Student: The target is a DUF3297 family protein from Siccirubricoccus: MSDTPPDRLSADPSSPFHDAALLERGVGIRFKGVEKNNVEEYCVSEGWVRVSVGKTRDRHGRPLTMKLQGTVEPYFRDAKGE

The starting design is a 76-residue minibinder: SNKLSEEEILEFLEALLEAVKETGGDDEKFYRKLRRIALRYGFSESMVERFHRIYKNSKDKQEFAQRVYDAIEASQ

In silico complex, binder last:
């Protein structure tokens, strides 16, 4: 239970912060003290999560995203019963 | 409380982005849709005017959505 995700992690395979092995473990995000789903990327030290805005897509067919500022607490879901 | 949840704000933003798409750059038509949607979500007339200014001053949908979100968070 002492294992925690890195400071910054992205679900976008083209991102330098993408790590497929870590993502396969399952990463949960608590944002402003509440569980948050559909997080595309987070940064603990800078205090933000990036989320999709509904089903809106950019010109390349990717979800339109935006940053929400606040306290971010990532955790590994495979940390036994979490 | 009367604060919008983050989920409600994101639903509102999606509705506004759909209105941008549907009105195809027609500012008068967009303003009418924006006003109707914003009032339905409980925003004041002054917030409607602020959202409209953001729309006119934003370079794209990404900036528009981000600035509207930031304005709502600052107000509540």
């Amino acid at each position: 239970m002492s294992d925690t995700p890195p400071d910054r992690l992205s679900a976008d395979p083209s991102s330098p912060f993408h790590d497929a092995a870590l993502l396969e473990r399952g990463v949960g995000i608590r944002f402003k003290g509440v569980e948050k789903n559909n997080v595309e990327e987070y940064c603990v030290s800078e205090g933000w999560v990036r989320v999709s805005v509904g089903k809106t897509r950019d010109r390349h067919g990717r979800p339109l995203t935006m940053k929400l500022q606040g306290t971010v607490e990532p955790y590994f879901r495979d940390a036994k019963g979490e | 409380s009367n604060k919008l949840s983050e989920e409600e704000i994101l639903e509102f933003l999606e509705a506004l982005l759909e209105a941008v798409k549907e009105t195809g750059g027609d500012d008068e038509k967009f303003y009418r849709k924006l006003r109707r949607i914003a009032l339905r979500y409980g925003f004041s007339e002054s917030m409607v005017e602020r959202f409209h200014r953001i729309y006119k001053n934003s370079k794209d949908k990404q900036e528009f959505a981000q600035r509207v979100y930031d304005a709502i968070e600052a107000s509540q």

How does it sit?

Tutor: It lays helices 1 and 4 against the target. On helix 1, L13 packs against target M66, L17 against target V53 and T56, and E6 pairs with target K36. On helix 4, Q62 and Q66 hydrogen-bond to target backbone, Y69 covers target M66 and L68, and E73 pairs with target K32. No binder here was made or tested; structures and outcomes are all predictions. Each variant is compared with the template, the best design so far.

Student: What happens with L13E, E14R and A65P?

Tutor: The variant is inferior by the score and has no reliable pose. Plausibly, glutamate suits target M66 poorly and proline disrupts helix 4, but the three changes can't be separated.

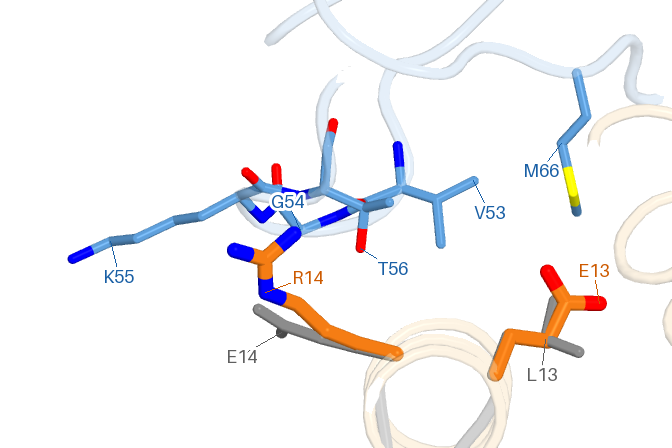
E14R and L13E overlaid on the earlier pose near target V53, K55 and M66, with old side chains gray, new ones orange and target residues blue. Each close-up shows one of several predicted models, with close polar atoms joined by dashes; only those that persist from model to model count as bonds in the text.

Student: And E6D with E7D?

Tutor: Predicted affinity is higher, making this the template. D6 trades target K36 for K32 and touches target L68, while position 7, previously unengaged, takes over K36. The shorter acids seem well placed for both lysines.

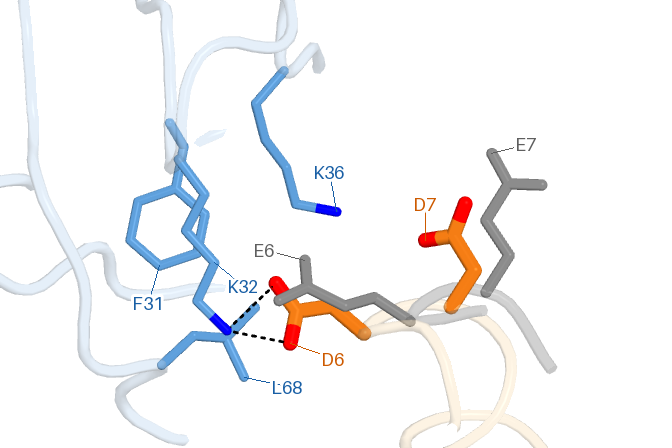
E6D and E7D near target K32, K36 and L68.

Student: What about E14D, D26E and Q62L?

Tutor: This is superior by the score, and all three carry forward. L62 gives up a backbone hydrogen bond but adds packing on target M66, a natural partner for leucine. D14 bonds to target K55's backbone, which E14 only grazed in the template. Loop residue 26 stays off the interface.

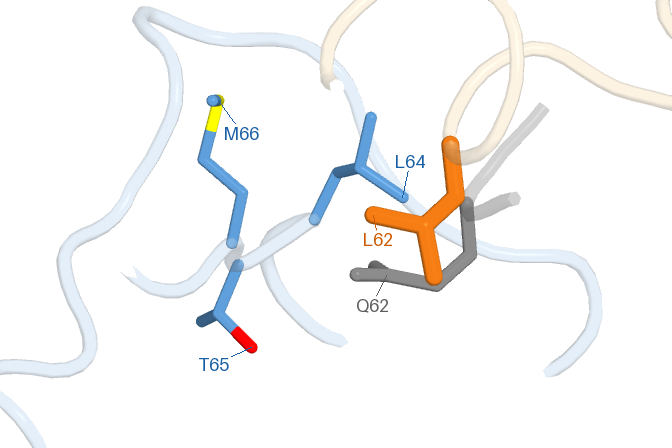
Q62L beside target L64, T65 and M66.

Student: L10V and D14A?

Tutor: Predicted affinity is higher again, giving a new template. V10 keeps target V51 and adds L68; A14 loses the hydrogen bond and rests on target V53. Small nonpolar side chains may fit these greasy residues more snugly.

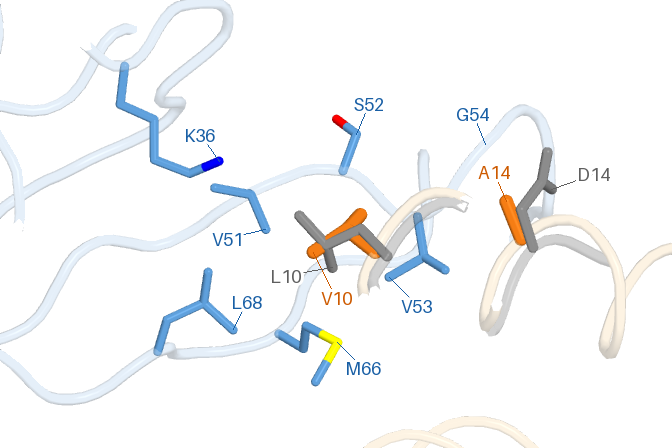
L10V and D14A near target V51, V53 and L68.

Student: How do K61L and L62Q fare?

Tutor: They leave the score about level, so the template stays. L61 loses lysine's packing on target T56 and its bond to target R57's backbone, and Q62 moves from target M66 to L64. New contacts from binder L17 and Y69 may compensate.

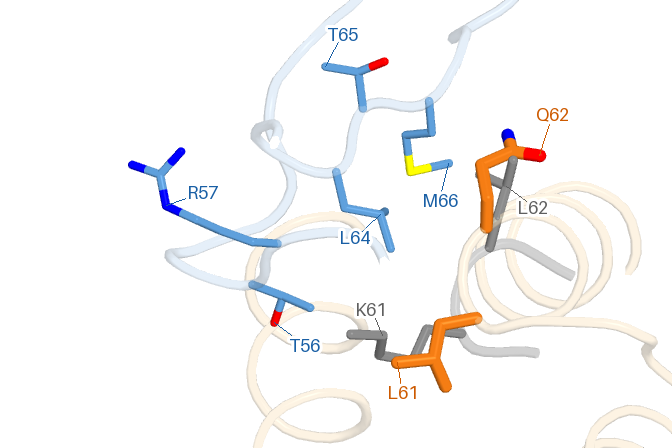
L62Q and K61L near target T56, R57, L64 and M66.

Student: And K61L with R40G?

Tutor: Predicted affinity is essentially unchanged. Position 40, on helix 2, has no steady contact either way, and L61 merely brushes target T56 and L64. K61's contacts look dispensable in this template, which is kept.

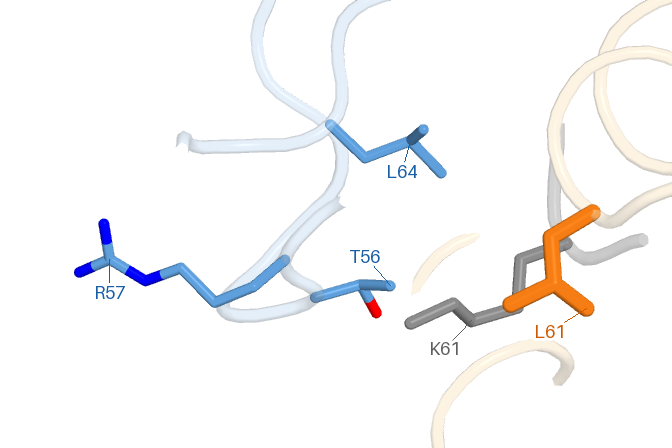
K61L near target T56, R57 and L64.

Student: What of L62Q, A65V and Y69H?

Tutor: That variant is far inferior by the score. V65 gains packing on target M66, but Q62 and H69 both leave it, and tyrosine's hydrogen bond to target K32 disappears. The smaller, more polar histidine probably covers this patch poorly, though it isn't tested alone.

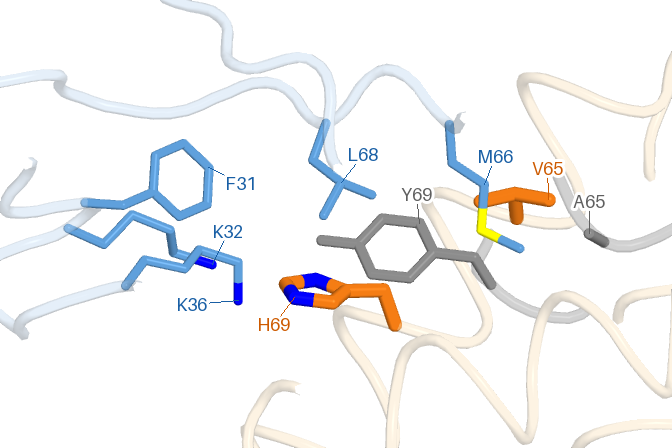
Y69H and A65V near target K32, M66 and L68.

Student: A14E with K61L?

Tutor: Predicted affinity is much lower. E14 keeps target V53 and even adds a bond to target G54's backbone, so its contacts don't explain the drop. Since K61L was tolerated in other pairings, suspicion falls on glutamate in this setting, or on the combination.

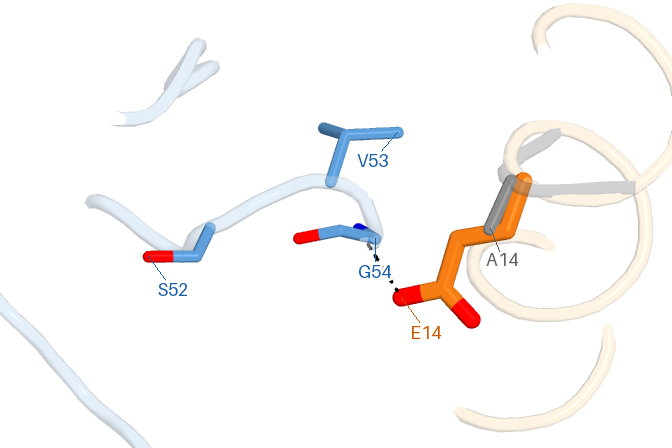
A14E beside target S52, V53 and G54.

Student: How about F51I, L62Q and A65V?

Tutor: By the score, this is far inferior. The pose shifts: Q62 moves to target K67, V65 packs on target M66, and D6 swaps target K32 for K36, while D7 loses its salt bridge. Position 51, on helix 3, makes no steady contact, so any effect there is presumably indirect.

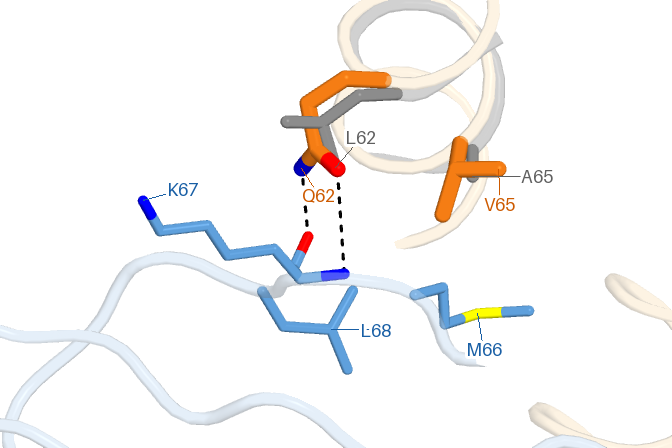
L62Q and A65V near target M66, K67 and L68, with the old binder overlaid on the new pose.

Student: What do L17F and E73K do?

Tutor: They give higher predicted affinity and become the template. F17 keeps target V53 and T56 and reaches L64, while binder K61, A65 and Q66 gain packing. K73 replaces a salt bridge with a like charge near target K32, which looks unfavorable, so the larger ring is the likelier source of the gain.

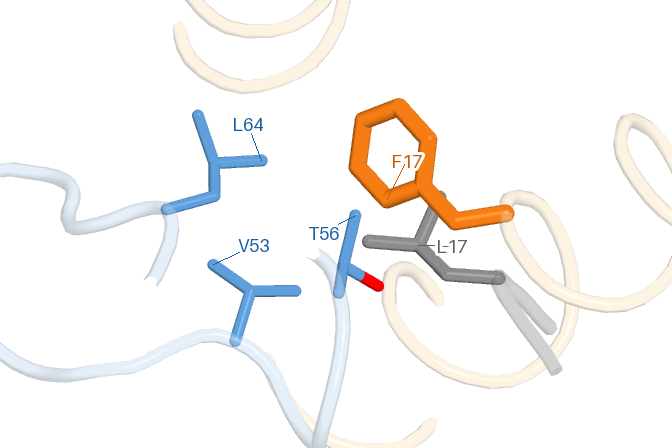
L17F beside target V53, T56 and L64.

Student: K61L with Y69H?

Tutor: Predicted affinity is far lower, with no dependable pose. In the template, K61 holds target T56, R57 and L64, while Y69 covers target M66 and L68 and bonds to target Q69's backbone. Changing both may loosen helix 4 at two points.

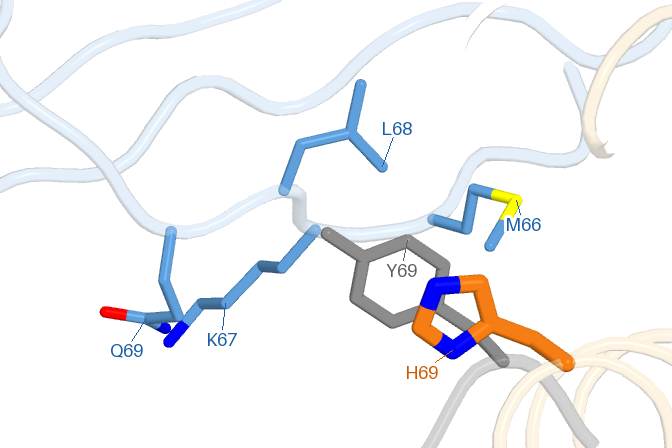
Y69H near target M66, L68 and Q69.

Student: And F17L with L62Q?

Tutor: The pair is inferior by the score. L17 touches the same residues as phenylalanine, but Q62 exchanges target M66 for L64 and a bond to T65's backbone. Binder A65 and Q66 also lose M66, so weaker cover of that methionine may be the cost.

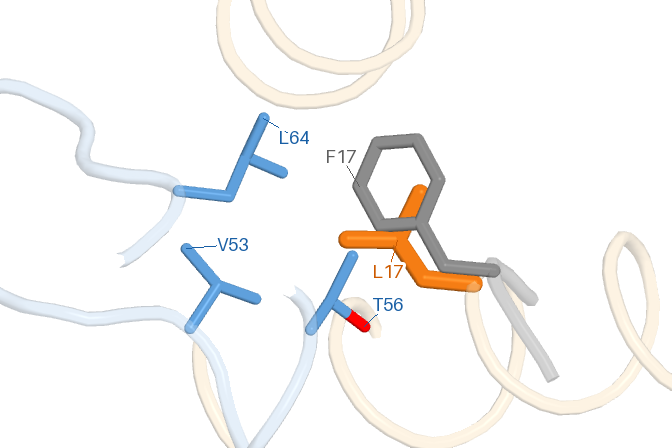
F17L beside target V53, T56 and L64.

Student: What about E28R and L62Q?

Tutor: Predicted affinity comes out lower. Position 28, on helix 2, stays clear of the target. Q62 again bonds to target T65's backbone, while it and A65 lose target M66. That suggests this template prefers leucine's packing, although L62Q was tolerated earlier alongside K61L.

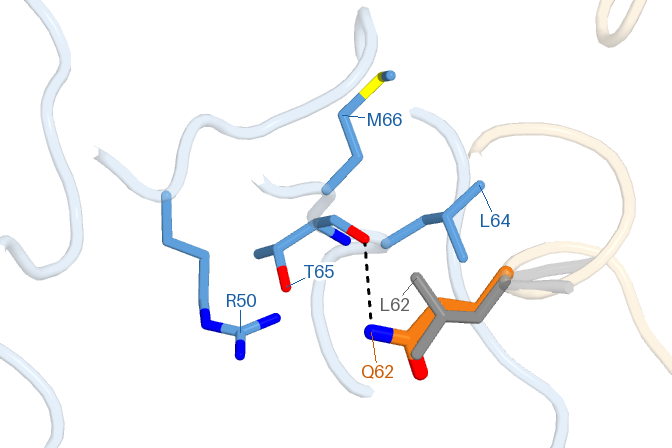
L62Q near target L64, T65 and M66.

Student: F17L and A65V?

Tutor: This one is inferior by the score. L17 misses target L64, V65 only skims target M66, and binder K61 and L62 lose contacts too. Valine's extra bulk may unsettle the helix, though the lost ring could also be responsible.

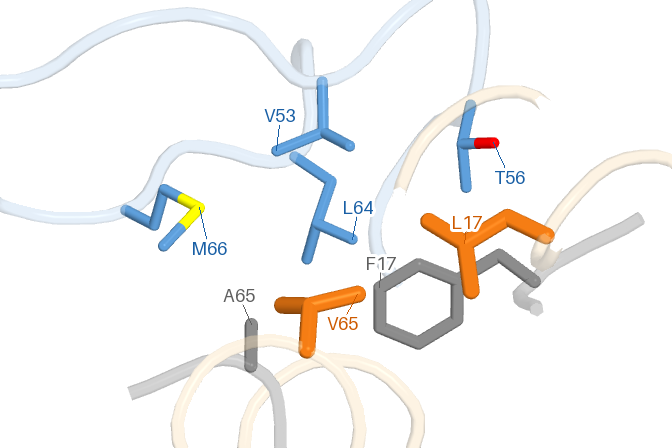
F17L and A65V near target V53, L64 and M66.

Student: How does F17L do with Y69H?

Tutor: Much lower predicted affinity results. L17 lacks target L64, and H69 keeps target M66 but loses L68 and the bond to Q69's backbone. The drop exceeds those of the other F17L variants, pointing toward the missing tyrosine.

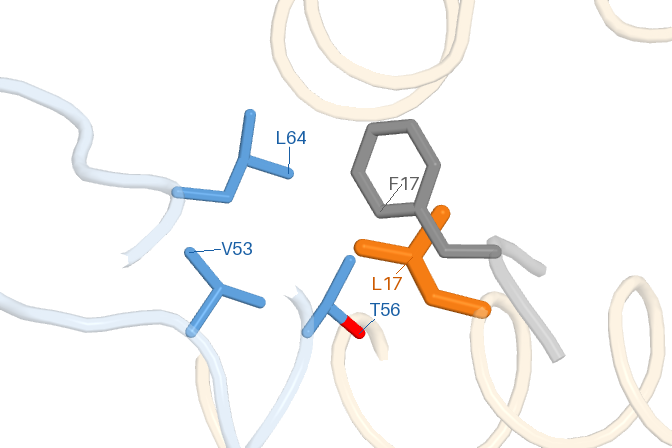
F17L near target V53, T56 and L64.

Student: L62I with Y69R?

Tutor: It is far inferior by the score, and no trustworthy pose emerges. Both original residues pack on target M66. Isoleucine branches differently, and arginine brings positive charge to a nonpolar patch near lysines; either could hurt.

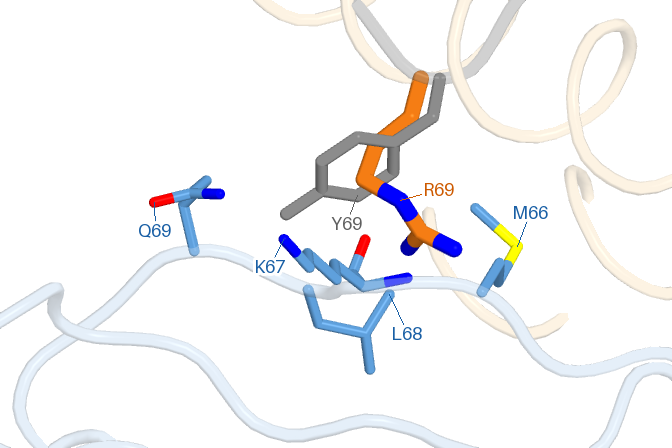
Y69R overlaid on the earlier pose near target M66, K67 and L68.

Student: And K61L, L62Q and Y69H?

Tutor: Predicted affinity is far lower, and the placement is uncertain. Three residues gripping the target's L64 to L68 stretch are replaced together, probably leaving helix 4 too little hold.

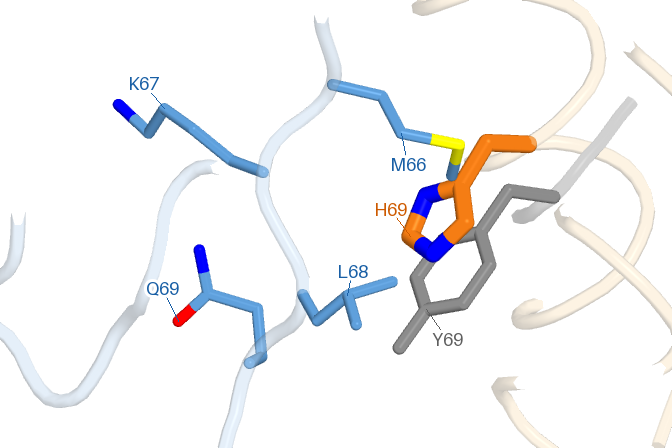
Y69H near target M66, K67, L68 and Q69.

Student: Which design is best overall?

Tutor: The template carrying E6D, E7D, L10V, E14A, L17F, D26E, Q62L and E73K. Its predicted affinity is far higher than the starting design's, and its modelled interface is confident: SNKLSDDEIVEFLAALFEAVKETGGEDEKFYRKLRRIALRYGFSESMVERFHRIYKNSKDKLEFAQRVYDAIKASQ

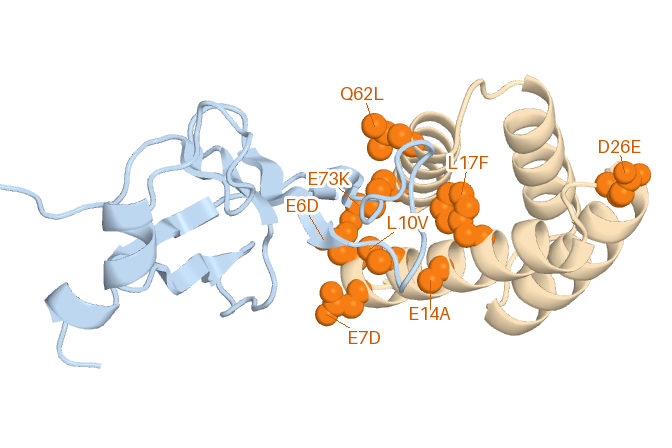
The final complex, with the target pale blue, the binder pale orange and side chains differing from the start as orange spheres.

Student: So what does this target want from a binder?

Tutor: The predictions favor nonpolar cover of target V53, L64, M66 and L68, with acids at the edge. On helix 1, that means D6 and D7 for target K32 and K36, compact V10 and A14, L13 against target M66, and a large F17. On helix 4, they favor L62, a small A65 and especially Y69, with K61 and Q66 bonding to target backbone. K73 is carried along without evidence that it helps.

They argue against replacing Y69 with histidine or arginine, putting valine or proline at 65, or restoring glutamate at 14. Every variant combines changes, so these preferences remain inferences.